Biochemist: The target is a STAS domain-containing protein from Alphaproteobacteria.

Target sequence: MAFSGPATIPHVADAWTRLSAAIAGGGDLIVDVSEISGADLSFVQLLESARASCARQGGTVRLAQPAEGALRDVLERGGFLDGADAERLQFWTHAGVAQ

Starting binder: SKERVRNLIEEAEKLAERVKEFKEEAKKEGTEEAKYKAEVAIMLLSELLELIKERVERDLKAAEGEPGEEREELRELYEEAIRIVEEAIKLLKS

The predicted pose of the binder on its target:
């Protein structure tokens, strides 16, 4: 599934409705964030919550591409990529996947 | 470091201000759609603020191993950050 435009607090309810429906359908989910024009910490938490929900149902959620641009900036400024466990770092940046 | 905690607090304050505006718009419009949007935004921001608080509290405990005056500056910053986050959470739930 793909997100475009602002990925910020005014839009998180619509995003969560879409994610929740996809997670309820079961299986693996690939999220494409390459077309978003902005991001904030609420969107970071939204995807973290989706990852946790999907894992509880035995599925996975992955990014189609590593976090870039505004989303990457938010992650770095907040320290989400420093001291993160390997699974979180792999989720956001695909670290350890380049092989 | 102190700069990353400051960055988190600045972003959290911006988000809380926007959520407050969103709550007011939902009350003004009164539709179930607007209420749902406000509820989801409040829930996600509350979870984010609690995560930030956990991060700051963990960093505060780690900072207690630092040399005296640096430790005191970090303690003051982190204790203020926790107070701001707790106030924001309380306001979001009121």
């Amino acid at each position: 599934m793909a997100f475009s435009g602002p990925a910020t607090i005014p839009h998180v309810a619509d995003a969560w409705t879409r994610l929740s429906a996809a997670i309820a359908g079961g299986g693996d989910l690939i999220v494409d964030v390459s077309e978003i024009s902005g991001a904030d910490l609420s969107f970071v938490q939204l995807l973290e919550s989706a990852r946790a929900s999907c894992a509880r149902q035995g599925g996975t959620v992955r990014l189609a591409q590593p976090a870039e641009g505004a989303l990457r900036d938010v992650l770095e400024r907040g320290g989400f990529l420093d001291g993160a466990d390997a699974e979180r770092l792999q989720f956001w940046t695909h670290a350890g996947v380049a092989q | 470091s102190k700069e990353r905690v400051r960055n988190l607090i600045e972003e959290a304050e911006k988000l809380a201000e926007r959520v407050k505006e969103f709550k007011e718009e939902a009350k003004k419009e009164g539709t179930e759609e607007a209420k749902y949007k406000a509820e989801v935004a409040i829930m996600l921001l509350s979870e984010l603020l609690e995560l930030i608080k956990e991060r700051v509290e963990r960093d505060l405990k780690a900072a207690e191993g630092e040399p005296g005056e640096e430790r005191e500056e970090l303690r003051e910053l982190y204790e203020e950050a926790i107070r701001i986050v707790e106030e924001a959470i309380k306001l979001l739930k009121s």

Structural biologist: All the structures and binding outcomes we discuss are computed, not measured.

Biochemist: The first variant changes the binder's Asn7 to Glu and Leu44 to Met. Asn7 rests against the target's Arg77, and Leu44 against its Val12 and Leu46. How would that alter predicted engagement?

Structural biologist: It weakens it greatly. No reliable binding pose emerges, so neither mutation can be singled out. The starting design remains our template.

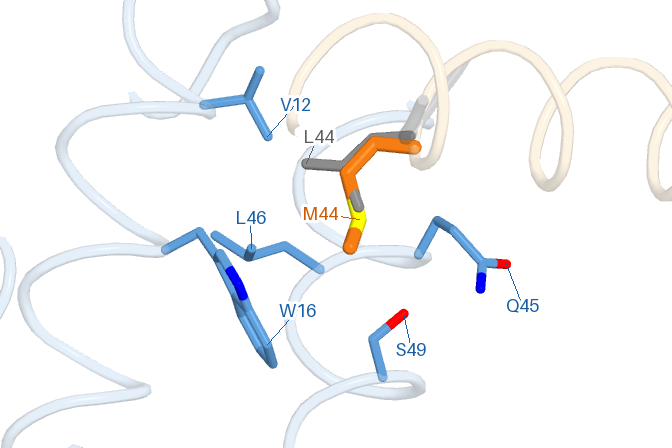
Leu44 to Met near target Val12 and Leu46, with the old side chain gray, the new one orange and target residues blue. Throughout, dashed lines are the polar contacts of just the one model drawn; the description keeps to bonds found in a majority of the models.

Biochemist: Next, Leu51 to Met and Arg55 to Gln. Leu51 touches the target's Phe80, while Arg55 hydrogen-bonds to the Gly79 backbone, near positively charged Arg88. Stronger, weaker or unchanged?

Structural biologist: About unchanged in the prediction, so the template stays. Met51 still reaches Phe80, and Gln55 makes no lasting contact. Losing a hydrogen bond may be offset by relieving charge repulsion.

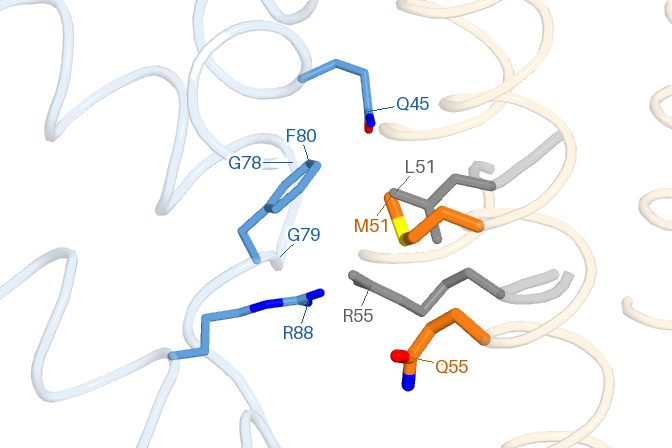
Arg55 to Gln and Leu51 to Met near target Gly79, Phe80 and Arg88.

Biochemist: Should I expect a boost from Glu11 to Leu with Arg55 to Glu? Glu11 lies against the target's Leu41, and Arg55 bonds to its Gly79.

Structural biologist: No, expect a steep decline. The model finds no convincing pose, leaving no contacts to explain why.

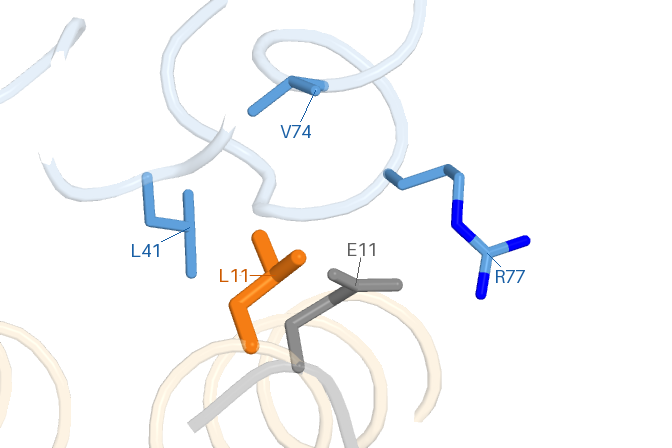
Glu11 to Leu near target Leu41, Val74 and Arg77, with the variant laid onto the earlier pose.

Biochemist: Do Glu11 to Lys and Tyr36 to Phe make a weaker binder? Glu11 touches the target's Leu41, and Tyr36 hydrogen-bonds to its Thr17.

Structural biologist: Yes, much weaker by prediction, again with no dependable pose. Lysine reverses a charge and phenylalanine lacks the bonding hydroxyl; either could matter.

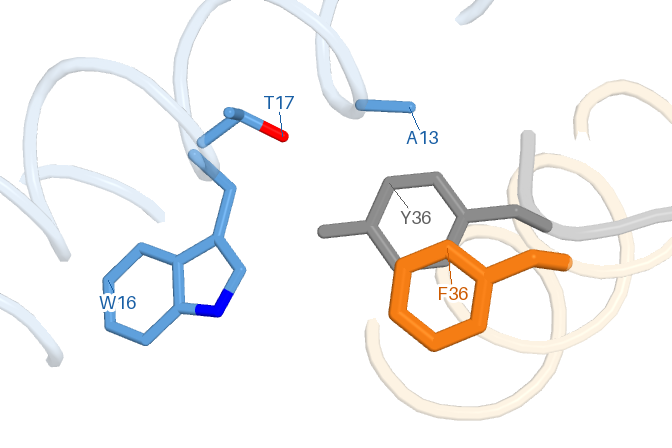
Tyr36 to Phe near target Ala13, Trp16 and Thr17, with the variant laid onto the earlier pose.

Biochemist: How would Tyr36 to Leu and Arg55 to Tyr affect engagement? The originals hydrogen-bond to the target's Thr17 and Gly79, respectively.

Structural biologist: They are predicted to weaken it. Leu36 now leans on Ala13 and Tyr55 on Gly79, which may be poor compensation for the lost hydrogen bonds.

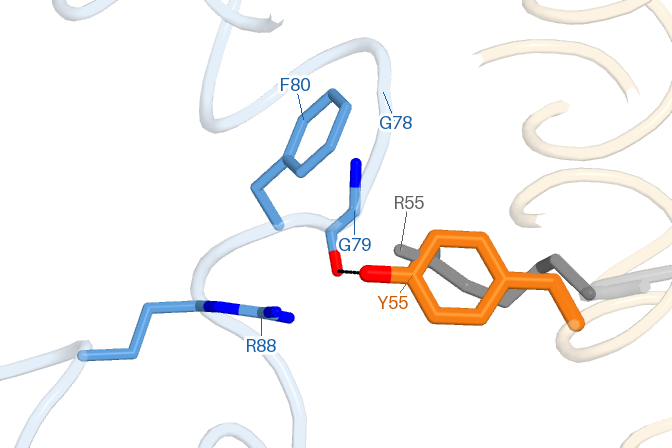
Arg55 to Tyr near target Gly79, Phe80 and Arg88.

Biochemist: Where would you place Leu45 to Ile with Asp59 to Arg? Neither original residue has a stable contact with the target.

Structural biologist: As a much stronger predicted binder, and our new template. Ile45 nestles against the target's Ile9 and Ser42, and Arg59 forms a salt bridge with its Asp82. The binder's Lys37 also reaches target Pro10. Isoleucine's branching near the backbone may fit better, and arginine complements the acid, but I cannot divide the credit.

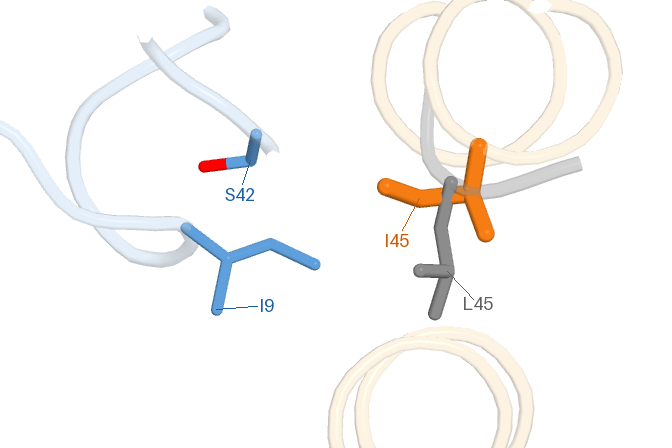
Leu45 to Ile beside target Ile9 and Ser42.

Biochemist: Is a boost likely from Asn7 to Asp and Ile45 to Asn? Asn7 hydrogen-bonds to the target's Arg77 backbone, and Ile45 meets its Ile9 and Ser42.

Structural biologist: No, a large decline is predicted. Asp7 loses its hold, and Asn45 only grazes its neighbors. Aspartate lacks the amide that can donate to a backbone carbonyl, and polar asparagine probably suits Ile9 poorly.

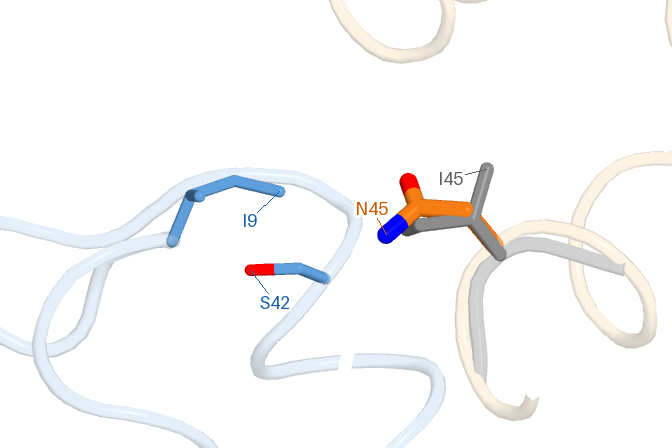
Ile45 to Asn beside target Ile9 and Ser42.

Biochemist: Do Arg4 to His and Leu51 to Pro weaken binding? Arg4 touches the target's Gly79 and forms a salt bridge with its Asp82, while Leu51 contacts its Phe80.

Structural biologist: No, the model favors this variant, and it becomes the template. His4 hydrogen-bonds to Asp82 and the Glu76 backbone while lying against Gly78 and Gly79. Pro51 has no persistent contact, and the binder's Arg55 now bonds to the Gly78 backbone. The compact ring plausibly fits this glycine-rich turn well, though proline, which tends to bend helices, may also contribute.

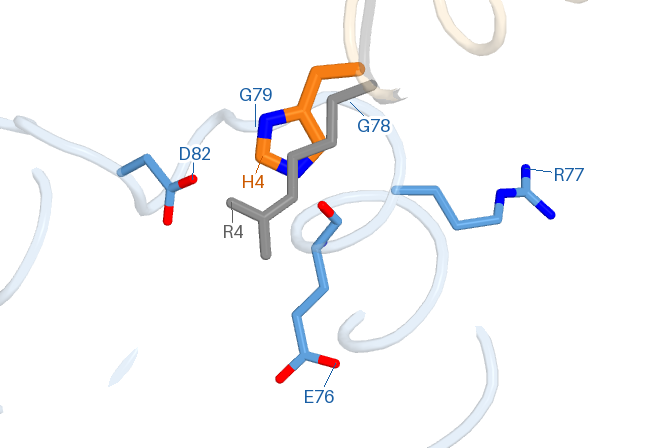
Arg4 to His among target Glu76, Gly78, Gly79 and Asp82.

Biochemist: What would Glu11 to Pro and Leu48 to Phe do to engagement? Glu11 hydrogen-bonds to the target's Leu41 backbone, near Asp40, and Leu48 sits against its Leu41 and Gln45.

Structural biologist: Predicted engagement drops sharply, with no trustworthy pose. Proline could distort the first helix, or phenylalanine could crowd the interface.

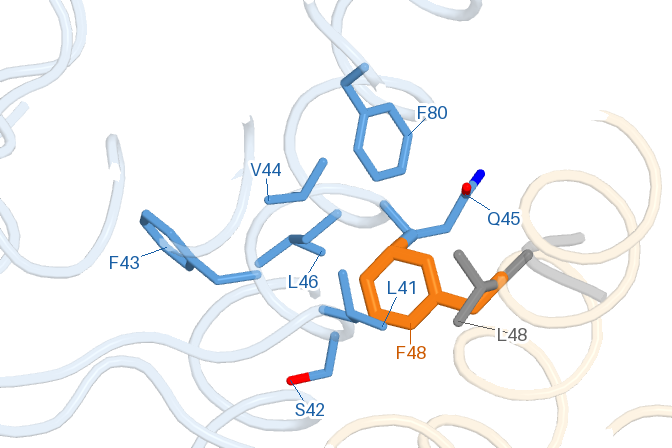
Leu48 to Phe near target Leu41, Gln45 and Phe80.

Biochemist: Take Arg18 to Asp with Glu47 to Ile. Arg18 rests on the target's Ile9, while Glu47 touches its Gln45 and hydrogen-bonds to its Ser49. Stronger, weaker or the same?

Structural biologist: Far weaker, as modelled. Asp18 sits near the target's Asp40, where like charges probably repel. Ile47 still touches Gln45, but its side chain cannot bond to Ser49.

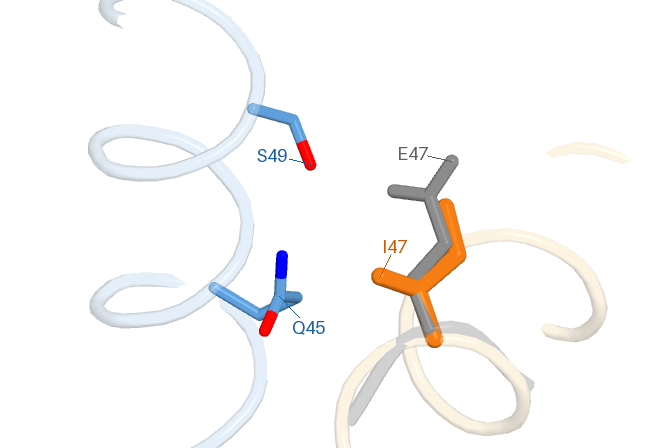
Glu47 to Ile beside target Gln45 and Ser49.

Biochemist: Should His4 to Arg with Val5 to Ala boost binding? His4 engages the target's Glu76, Gly78, Gly79 and Asp82, while Val5 has no regular partner there.

Structural biologist: No, expect a large fall. Arg4 regains the Asp82 salt bridge but gives up the other contacts, which may outweigh it. Ala5 makes no stable contact, though it could act indirectly.

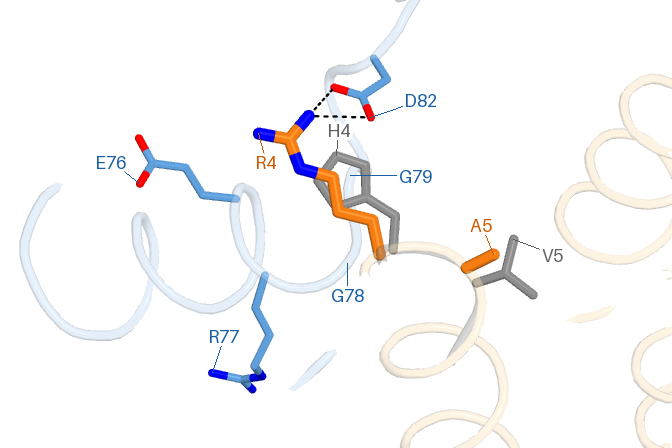
His4 to Arg and Val5 to Ala, with target Glu76, Gly78, Gly79 and Asp82.

Biochemist: Do Lys2 to Ile and Arg18 to Asp give a weaker binder? Lys2 has no consistent target contact, and Arg18 touches the target's Ile9.

Structural biologist: Yes, weaker in the prediction. Ile2 stays unengaged, Asp18 again approaches the target's Asp40, and the binder's His4 loses Glu76 and the glycines. Repulsion may be shifting the first helix.

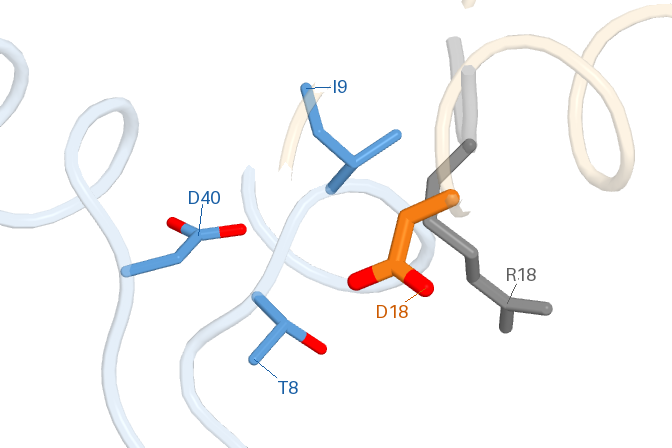
Arg18 to Asp near target Ile9 and Asp40, with the old binder laid onto the new pose.

Biochemist: How would His4 to Arg with Tyr36 to Lys change engagement? His4 holds the target's turn around Gly78, and Tyr36 touches its Ala13 and bonds to its Thr17.

Structural biologist: It weakens in the model. Arg4 keeps only Asp82, and Lys36 finds no firm partner. The binder's Lys14 also ends up near the target's like-charged Arg77. Losses on both helices could contribute.

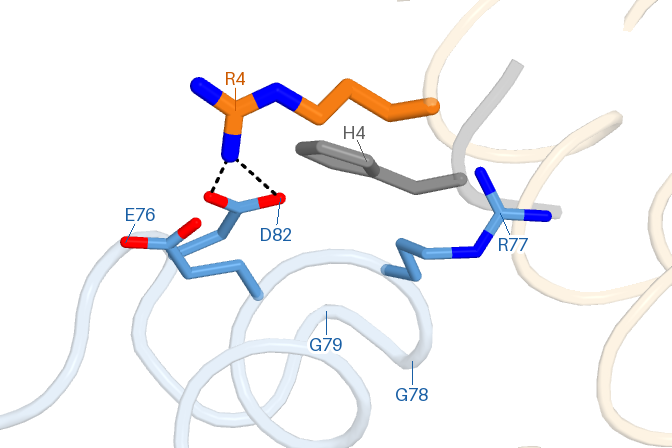
His4 to Arg near target Glu76, Gly78, Gly79 and Asp82.

Biochemist: How would you classify His4 to Arg with Gly30 to Thr? His4 holds that same turn, and Gly30 lies in a binder loop with no lasting target contact.

Structural biologist: A weaker predicted binder. Thr30 remains unengaged, and Arg4 again holds only Asp82. Restoring arginine loses alongside each partner mutation, which suggests histidine matters, although it is never changed alone.

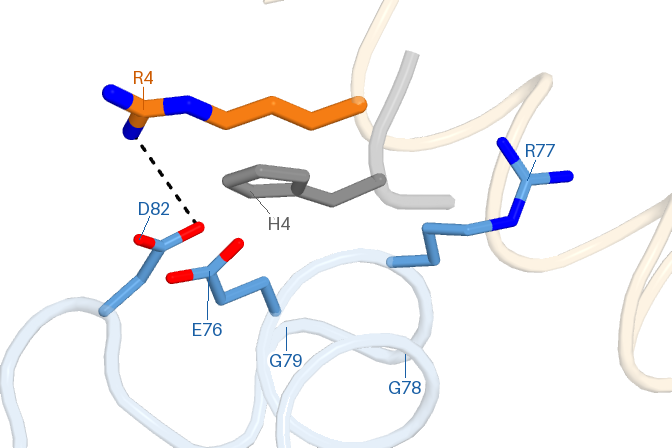
His4 to Arg beside target Glu76, Arg77, Gly78, Gly79 and Asp82.

Biochemist: Can I expect a gain from Arg18 to Asp and Arg55 to Asn? Arg18 touches the target's Ile9, and Arg55 bonds to its Gly78 backbone, near Arg88.

Structural biologist: No, expect a decline. Asn55 bonds to the backbones of Gly78 and Gly79, but Asp18 neighbors Asp40 again, and the binder's His4 loses its grip on the turn. The recurring pattern points toward Asp18, without proving it.

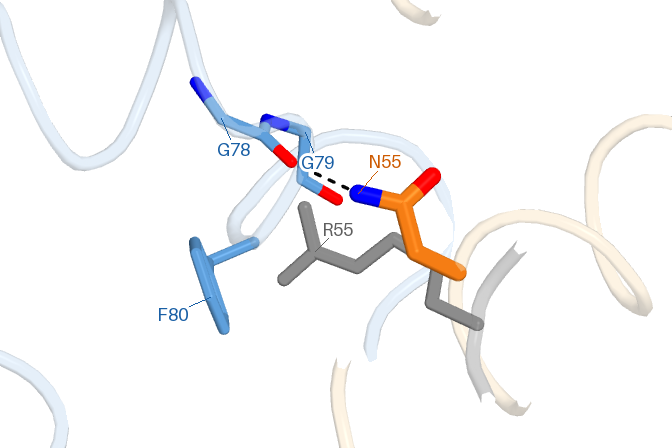
Arg55 to Asn near target Gly78, Gly79 and Phe80, with the old binder laid onto the new pose.

Biochemist: Do Leu15 to Met and Leu48 to Ile weaken binding? Leu15 sits against the target's Ile9 and Leu41, and Leu48 against its Leu41 and Gln45.

Structural biologist: Yes, the predicted loss is large. Both keep their partners, and Met15 adds Asp40, though the binder's Lys37 loses target Pro10. The contacts hardly explain so big a drop; exact side-chain shape may matter.

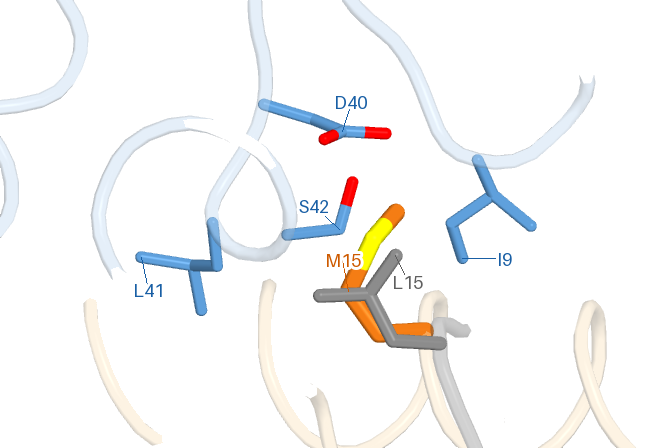
Leu15 to Met near target Ile9, Asp40 and Leu41.

Biochemist: Which design comes out best overall?

Structural biologist: The template carrying Arg4 to His, Leu45 to Ile, Leu51 to Pro and Asp59 to Arg. It is predicted to bind far better than the start, with a confidently modelled interface.

Its sequence: SKEHVRNLIEEAEKLAERVKEFKEEAKKEGTEEAKYKAEVAIMLISELLEPIKERVERRLKAAEGEPGEEREELRELYEEAIRIVEEAIKLLKS

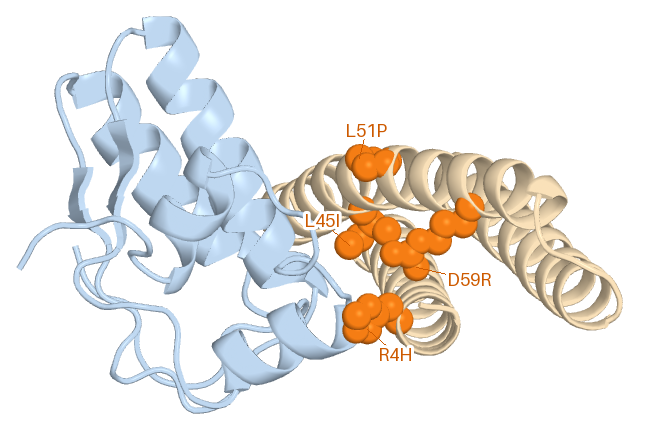
The final complex, with the target pale blue, the binder pale orange and side chains that differ from the start as orange spheres.

Biochemist: So what does this target want from a binder?

Structural biologist: The predictions favor a nonpolar center. The binder's Leu15, Phe22, Ile45 and Leu48 cover the target's Ile9, Pro10 and Leu41, while its Val40, Met43 and Leu44 cover Val12, Ala13, Trp16 and Leu46. Binder Leu8 adds contact with target Phe80.

Around that center, they favor hydrogen bonds from binder to target: His4 to Glu76 and Asp82, Asn7 to Arg77, Glu11 to Leu41, Tyr36 to Thr17 and Glu47 to Ser49. Binder Arg55 bonds to Gly78 but may be less critical. Arg59 arrives with a large predicted gain, yet its salt bridge is not among the final contacts, and Pro51's contribution is unresolved.

The models argue against an acid at binder position 18, a polar residue at 45, a return to arginine at 4, and replacing Asn7, Glu11, Tyr36 or Glu47. Even conservative swaps of the central leucines look risky. Since every variant pairs mutations, each of these preferences is an inference.